Student: The target is a Fur family transcriptional regulator from Bacteroidota: MEQDDSIWKRHQLRPTPCRRMVMECLDTSGRAMSEREIRLAVGEEFDRTTLYRNMISLEENGFIHRIVVAQGVVKYAANPDNQPAQRHAHFFCKHCGNVWCLRQAQTFKVEIPLGFQVEEEEIVVRGLCRACQEA

The starting nanobody, numbered sequentially like the target, is: QVKLQESGGGLVQPGGSLRLSCASSVPLSSILRMGWYRQAPGKQRELVAGIFLSGFTVYADSVKGRFTISRDDAKNTVFLQMNSLTTEDTAVYYCNAIELPIRGLPEYWGQGTQVTVSS

This is the structural model for those sequences.
């Protein structure tokens, strides 16, 4: 079944081949992927600079969001309905390194001291995923 | 480890057709993307067609309308139907798979199958 182009028109973003392939990789994998993993999955048709620019555009328009898992480790995940990510937690498996969005999980509010300015909040739950436990 | 077995290559006249097959040693449900690349002598390998687990397909501009990629999950096989072949389609065609493993995105390649279009 072909992708619905109305989503791209709603965001006034052209569905370039690169952008379509990135979204397909993220939607199909069901988990967050690193830039390297996305590059491998879309293939050699696009150089790194082209891929990077298209990923920035997708993030700016609410199609994907970035997750900083650890120092130097960044993953990307698709947003539901291609809208900016609502606040949610992520699960990081220490064994396989995969990251999932925990969109149905509730998180408690963190009280911020007076005079502090919050720019970003990231909640990461670390452990072993089901596949790694059963292995 | 995924093993890929190509078949269906050969010699064909211009305007003819061939159907390539790529059998996977693992269920296609565990593979994010399968596809075909080709490499002519002295040229860089190029994407011909790809099919994602979802059924989404991509094609190189040079083959759109002539080639069709499809999958048969029951047979763990991906097919490339090549119609209206020209001498420019002469190349070794490689099956490629990107697996959805527990870790990373391992990439696998077949050994290749020769397609020769000549009168």
């Amino acid at each position: 079944m072909e992708q619905d182009d109305s989503i791209w028109k709603r965001h006034q973003l052209r569905p370039t081949p690169c952008r379509r392939m990135v979204m397909e990789c993220l939607d199909t994998s069901g988990r967050a992927m690193s830039e390297r993993e996305i590059r491998l999955a879309v293939g050699e048709e696009f150089d790194r600079t082209t891929l990077y620019r298209n990923m920035i555009s997708l993030e700016e328009n609410g199609f994907i969001h970035r997750i900083v898992v650890a120092q130097g480790v960044v993953k990307y995940a698709a947003n539901p309905d291609n809208q900016p990510a609502q606040r949610h937690a992520h699960f990081f498996c220490k064994h396989c390194g995969n990251v999932w969005c925990l969109r149905q999980a509730q998180t408690f509010k963190v009280e911020i001291p007076l005079g502090f300015q919050v720019e970003e909040e990231e909640i990461v739950v670390r452990g072993l995923c089901r596949a790694c436990q059963e292995a | 480890q995924v093993k890929l077995q190509e078949s269906g290559g050969g010699l064909v006249q211009p305007g003819g057709s061939l159907r390539l097959s790529c059998a996977s040693s693992v269920p296609l449900s565990s593979i994010l993307r399968m596809g075909w690349y080709r490499q002519a002598p002295g040229k860089q390998r190029e994407l011909v067609a790809g099919i994602f687990l979802s059924g989404f397909t991509v094609y190189a501009d040079s083959v759109k309308g002539r080639f069709t990629i499809s999958r048969d999950d029951a047979k763990n096989t991906v097919f490339l139907q090549m119609n209206s072949l020209t001498t420019e389609d002469t190349a070794v065609y490689y099956c490629n798979a990107i697996e959805l493993p527990i870790r990373g995105l391992p990439e696998y390649w077949g050994q290749g199958t020769q397609v020769t279009v000549s009168s």

Every structure and binding outcome here is computed, with no experiment behind it.

The first round makes S30T and I31M in CDR1, where neither residue steadily touches the target. Would that be expected to raise or lower binding?

Tutor: Neither, most likely. Thr30 and Met31 make no steady contact either, so the starting design remains the parent.

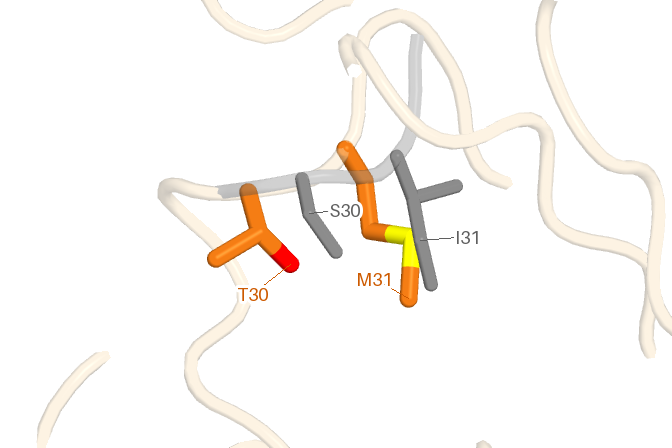
S30T and I31M have no target residue near enough to draw; close-ups show old side chains gray, new ones orange and target residues blue. Here and below, any dashes link polar atoms that lie close in one sampled model; a bond that most other predictions lack is treated as absent in the text.

Student: Assume F52R, P101E and R103V are introduced. Phe52 in CDR2 rests on target Glu24 and Cys25. In CDR3, Pro101's backbone hydrogen-bonds to target Arg31, and Arg103 has no steady partner. Is binding predicted to drop?

Tutor: Yes, and no reliable binding arrangement emerges. Replacing a flat hydrophobic ring with a charge may spoil the fit against the target's helix, though any of the three could be responsible.

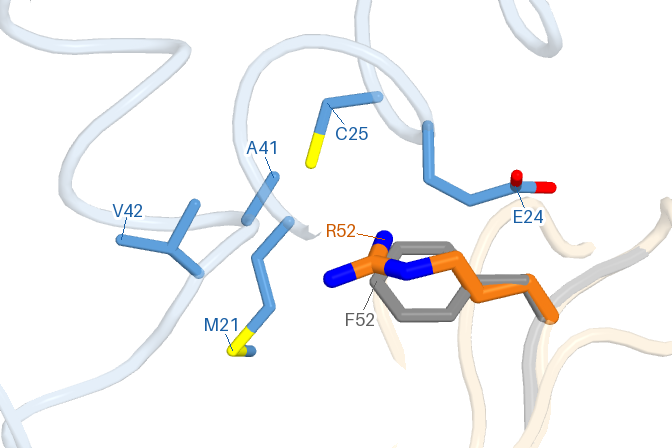
F52R, overlaid on the parent's pose, beside target Met21, Glu24 and Cys25.

Student: Ile102's backbone hydrogen-bonds to target Asn98, and Leu105 lies against target Glu37. Gain, loss or no change from I102W and L105K?

Tutor: No predicted change. Trp102 keeps the bond and leans on target Arg31, and binder Ile98 reaches target Leu40, but Lys105 has no steady contact. These shifts may cancel. The parent stays.

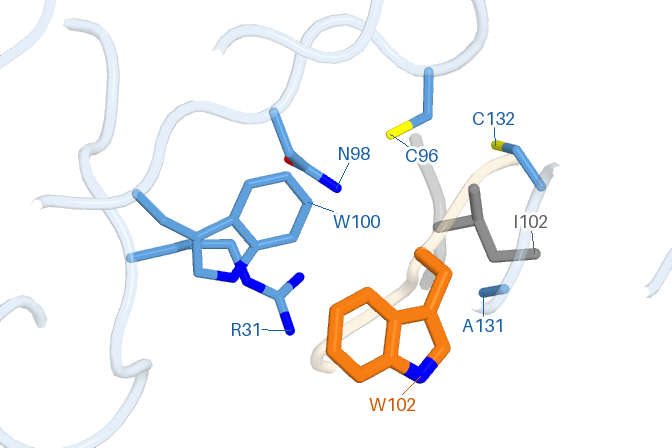
I102W near target Arg31, Cys96 and Asn98.

Student: Would L100R with I102L be expected to raise or lower binding? Leu100 only grazes target Thr28 and Ser29, and Ile102 has that bond to Asn98.

Tutor: It would likely leave binding unchanged, so neither is kept. Arg100 hydrogen-bonds to target Thr28's backbone and Pro101 settles against target Arg31, but Leu53 loses Thr28. Leu102 retains the Asn98 bond, plausibly because it needs only the backbone.

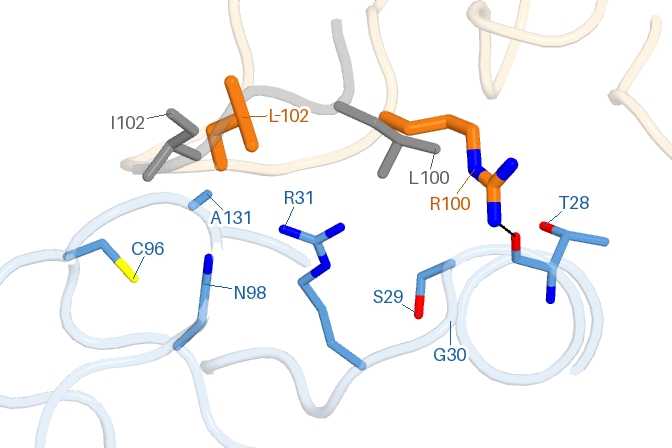
I102L and L100R near target Thr28, Arg31 and Asn98.

Student: Suppose L100I and R103T replace the lightly touching Leu100 and the unengaged Arg103. Is binding predicted to drop?

Tutor: No, it's predicted to stay level. Ile100 skims the same target residues, and Thr103 just brushes target Cys96, probably too little to matter. The parent is unchanged.

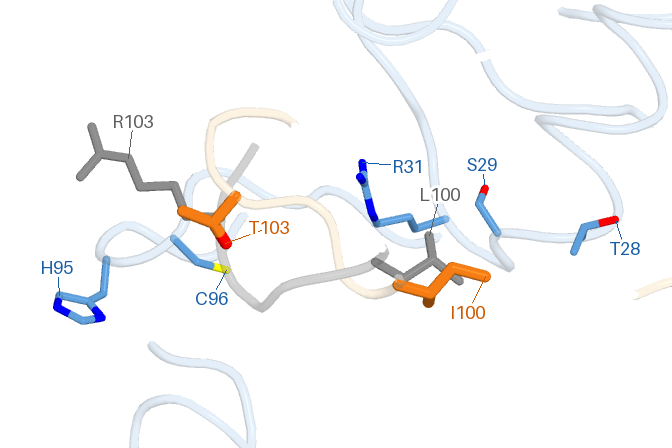
L100I and R103T near target Thr28, Ser29 and Cys96.

Student: Leu32 sits on target Thr28, and Ser54 hydrogen-bonds to target Glu24. Gain, loss or no change from L32V and S54M?

Tutor: A predicted loss, with no dependable placement on the target. Valine may be too short to reach Thr28, and methionine lacks serine's hydroxyl, but their effects can't be separated.

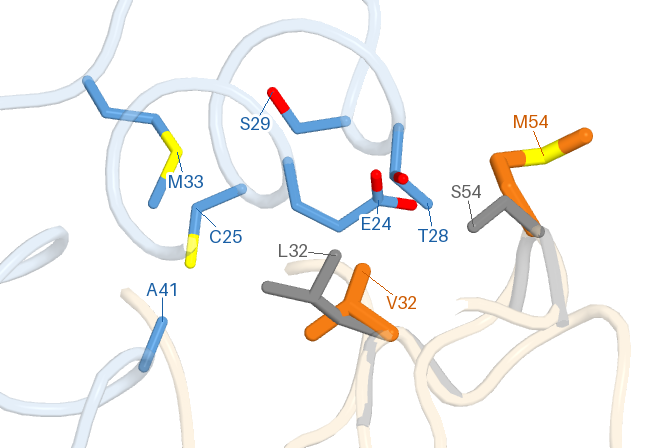
S54M and L32V, overlaid on the parent's pose, near target Glu24, Cys25 and Thr28.

Student: Phe52 covers target Glu24 and Cys25, while Ile98 contacts target Ala41. Would F52L with I98S be expected to raise or lower binding?

Tutor: Lower it, most likely, and the binder's position becomes uncertain. Both mutations shrink hydrophobic side chains, perhaps leaving too little surface against the target's helices.

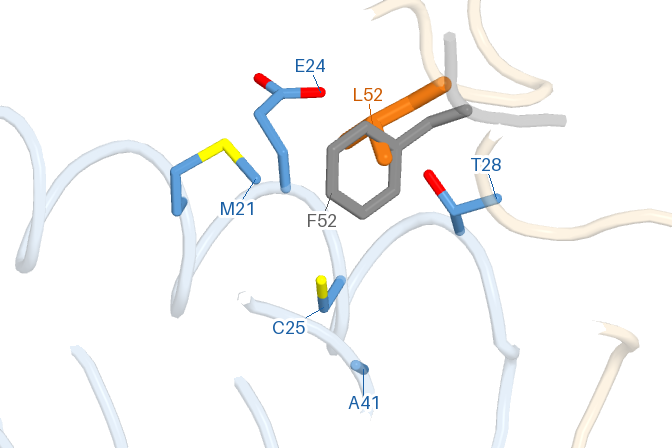
F52L near target Met21, Glu24 and Cys25.

Student: Assume S54R and F56Y. Ser54 bonds to target Glu24, and Phe56 lies against target Gln3, Arg20 and Glu24. Is binding predicted to drop?

Tutor: No, it's predicted to rise, and this becomes the parent. Arg54 forms salt bridges with target Glu24 and Asp27 and also rests on Thr28. Tyr56 covers target Arg20, Met21 and Glu24. A long, positive side chain between two acids is an appealing explanation, although tyrosine may contribute.

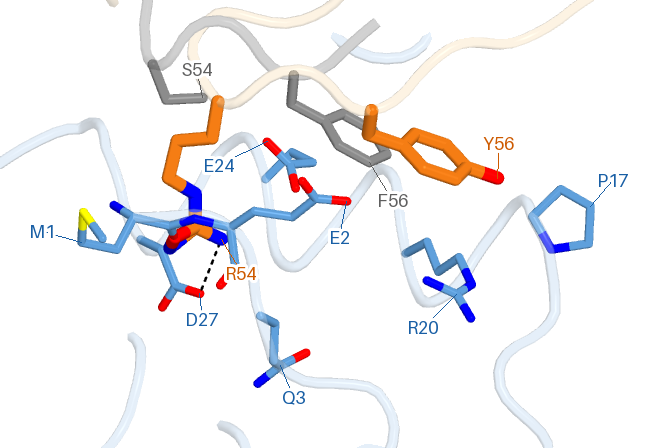
S54R and F56Y near target Arg20, Glu24 and Asp27.

Student: In this parent, Arg33 hydrogen-bonds to target Val42's backbone. Pro101 touches target Ser29 and Met33 and bonds to Arg31, which Ile102 only grazes. Gain, loss or no change from R33K, P101L and I102L?

Tutor: A predicted gain, and all three carry forward. Lys33 bonds to target Ala41's backbone, Leu101 keeps the Arg31 bond, and Leu102 bonds to target Asn98 and touches target Trp100. Binder Leu100 and Arg103 now rest on target Ser29 and Cys96, respectively. Removing proline may let CDR3 settle more closely.

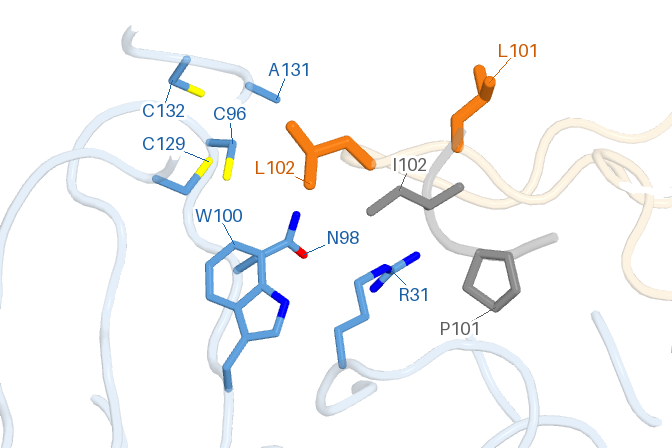
I102L and P101L near target Arg31, Asn98 and Trp100.

Student: Would Y56S with T57L be expected to raise or lower binding? Tyr56 now lies on target Arg20 and Glu24, and Thr57 has no steady contact.

Tutor: Lower it, most likely. Ser56 hydrogen-bonds to Glu24 but gives up Arg20, and Leu57 only brushes target Met1. Arg54 trades both salt bridges for a bond to Asp27's backbone, suggesting that the ring helps organize this patch.

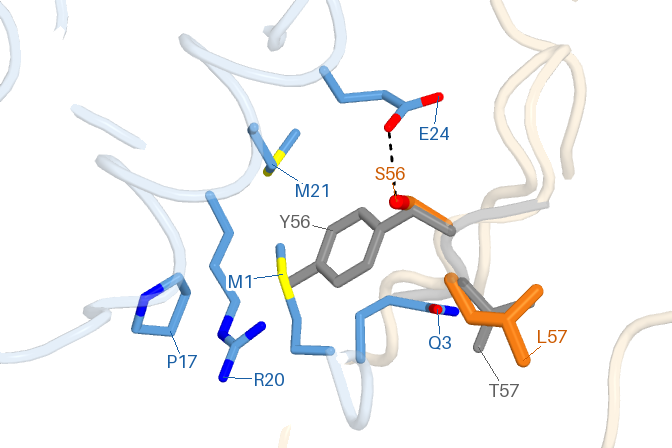
Y56S and T57L near target Met1, Arg20 and Glu24.

Student: Take Y56D and V58G, removing that ring from target Arg20 and Glu24, and Val58 from target Met21. Is binding predicted to drop?

Tutor: Yes, sharply, with no trustworthy complex. Aspartate could repel Glu24, while glycine leaves no side chain to cover Met21.

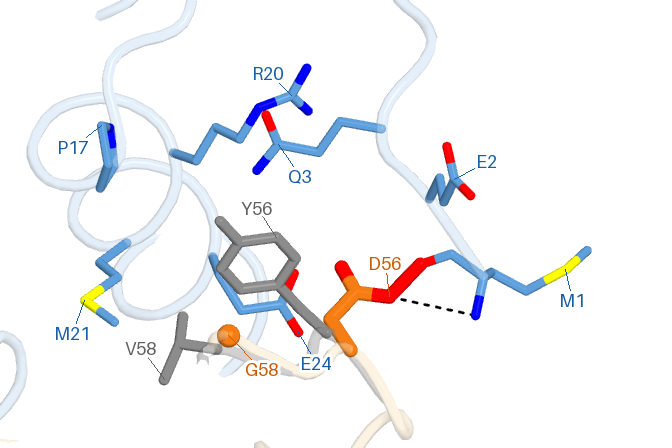
Y56D and V58G near target Arg20, Met21 and Glu24.

Student: Leu100 rests on target Ser29, and Pro106 makes no steady contact. Gain, loss or no change from L100V and P106G?

Tutor: A predicted gain, giving a new parent. Val100 keeps Ser29, and Gly106 remains unengaged. The additions come elsewhere: Phe52 meets target Cys25, Arg103 hydrogen-bonds to target His95's backbone, and Leu105 reaches target Leu40. A smaller side chain and a more flexible backbone may help CDR3 fit.

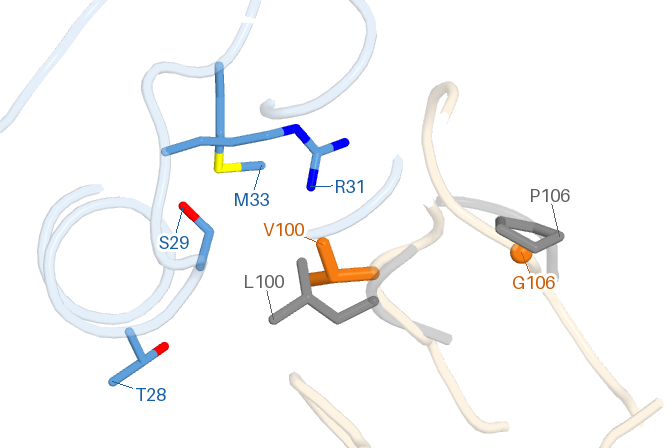
L100V and P106G near target Ser29, Arg31 and Met33.

Student: Tyr56 covers target Arg20 and Glu24, Ile98 touches target Ala41, and Arg103 engages target His95 and Cys96. Would Y56V, I98V and R103D be expected to raise or lower binding?

Tutor: Lower it greatly, most likely. Val98 still touches Ala41, but Val56 keeps only Glu24, Asp103 has no steady partner, and Leu102 swaps target Cys96 for Ala131. Shortening side chains at two separate patches probably loosens both.

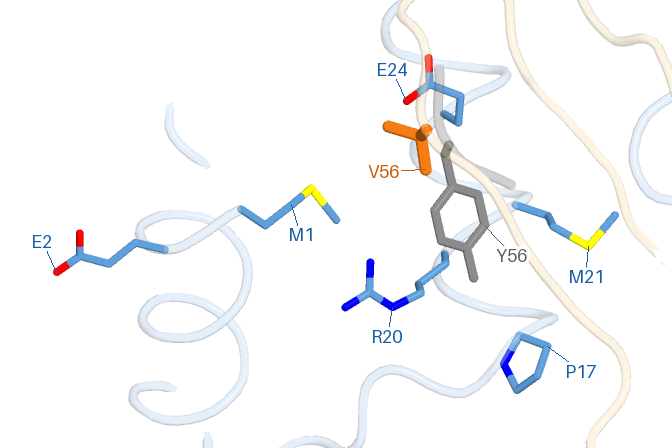
Y56V near target Arg20, Met21 and Glu24.

Student: Assume Y56F and L102W. Tyr56 sits as before, while Leu102 touches target Cys96 and Cys132 and bonds to Asn98. Is binding predicted to drop?

Tutor: Yes, it is. Phe56 adds target Gln3 and Trp102 adds target Cys129 and Ala131, while Phe52 loses target Cys25. The contacts don't clearly explain the drop. Tryptophan was tolerated with L105K earlier, so its bulk may matter only in this parent, or the missing tyrosine hydroxyl may be responsible.

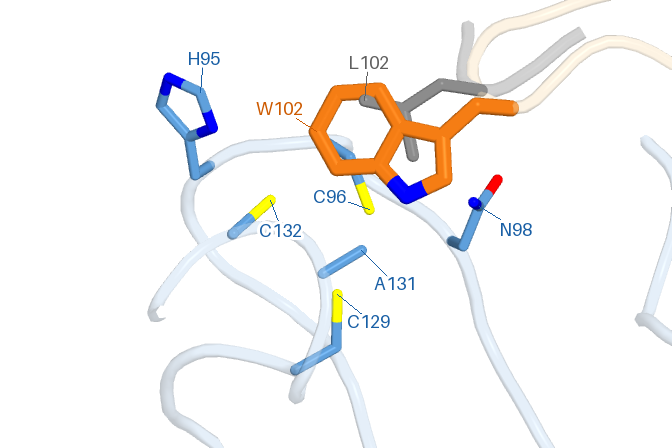
L102W near target Cys96, Cys129, Ala131 and Cys132.

Student: Ser30 is unengaged, Phe52 covers target Met21, Glu24 and Cys25, and Arg54 bridges target Glu24 and Asp27. Gain, loss or no change from S30T, F52W and R54S?

Tutor: A large predicted loss. Thr30 stays unengaged, Trp52 additionally reaches target Val42, and Ser54 hydrogen-bonds to Glu24, but the salt bridges vanish. Leu53, Tyr56 and Ile98 also lose their packing against target Thr28, Glu24 and Ala41, respectively. The lost charge and a wedging larger ring could both contribute.

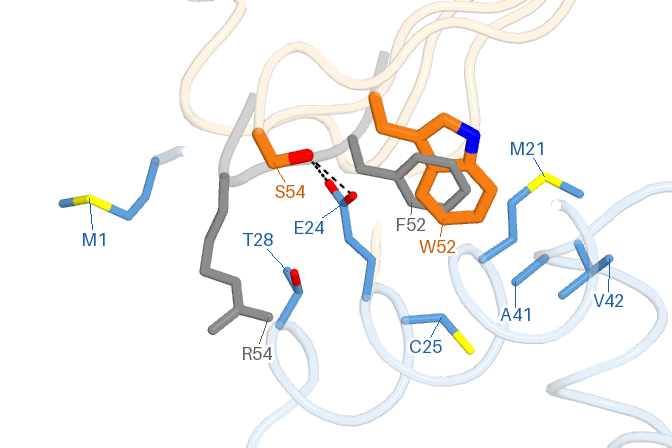
F52W and R54S near target Met21, Glu24, Cys25 and Val42.

Student: Val100 rests on target Ser29, Gly104's backbone bonds to target Arg31, and Glu107 grazes target Leu40. Would V100D, G104W and E107F be expected to raise or lower binding?

Tutor: Lower it considerably, most likely. Phe107 gains a hold on Leu40, but Asp100 and Trp104 only skim the target. Both Gly104's and Leu101's bonds to Arg31 disappear, as do Leu32's contact with target Thr28 and Phe52's with Cys25. The loop may have no room for tryptophan.

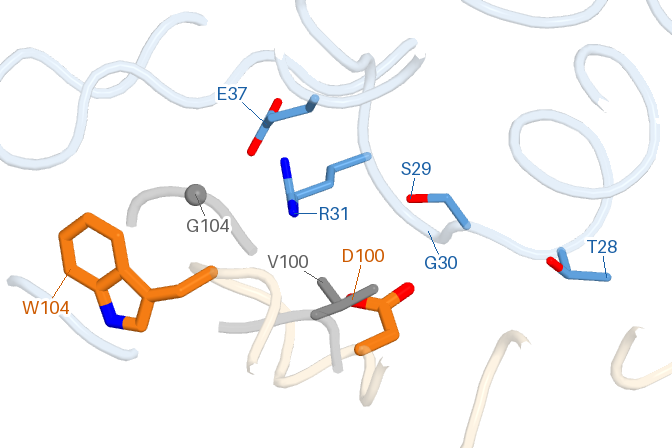
V100D and G104W near target Ser29, Arg31 and Glu37.

Student: Suppose F52K and G104S replace the ring on target Met21, Glu24 and Cys25, and the glycine bonded to target Arg31. Is binding predicted to drop?

Tutor: Yes, steeply, and no credible arrangement remains. Lysine probably can't replace the ring's broad hydrophobic face, and serine may disfavor a backbone shape that glycine allows.

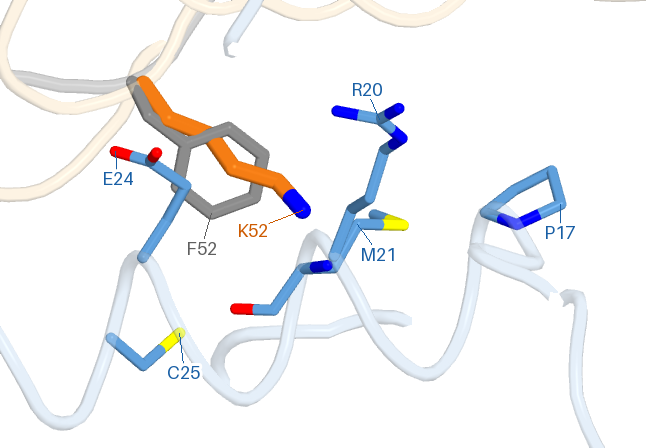
F52K, overlaid on the parent's pose, near target Met21, Glu24 and Cys25.

Student: Which design comes out best overall?

Tutor: The one carrying R33K, S54R, F56Y, L100V, P101L, I102L and P106G. It is predicted to bind far better than the start, with moderate confidence in its interface: QVKLQESGGGLVQPGGSLRLSCASSVPLSSILKMGWYRQAPGKQRELVAGIFLRGYTVYADSVKGRFTISRDDAKNTVFLQMNSLTTEDTAVYYCNAIEVLLRGLGEYWGQGTQVTVSS

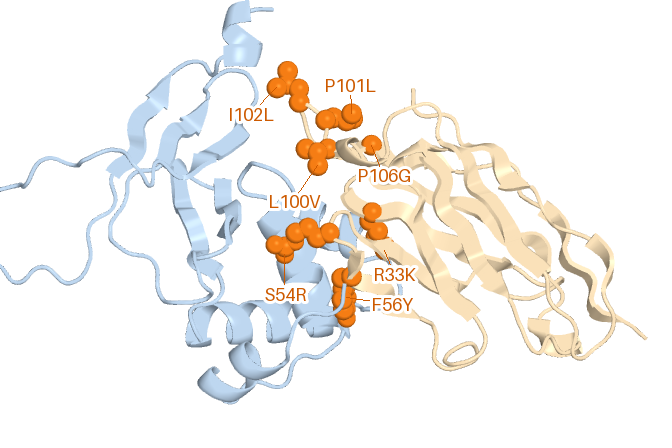
The final complex, with the target pale blue, the binder pale orange and side chains that differ from the start as orange spheres.

Student: What does this target want from a binder?

Tutor: Along the target helix from Arg20 to Thr28, the predictions favor rings at binder Phe52 and Tyr56, a long positive Arg54 facing the two acids, and hydrophobic support from Leu32, Leu53 and Val58. Around target Glu37 to Val42, they favor Lys33 bonding to the backbone, with Ile98 and Leu105 supplying nonpolar contact.

In CDR3, they favor a compact Val100, backbone bonds from Leu101 and Gly104 to target Arg31, and Leu102 and Arg103 against the target's cysteine-rich end, with a flexible Gly106.

They argue against replacing Phe52 or Gly104, shrinking Tyr56, giving up Arg54's charge, or putting aspartate at binder positions 100 or 103. Every mutation came with others, so each individual preference remains an inference.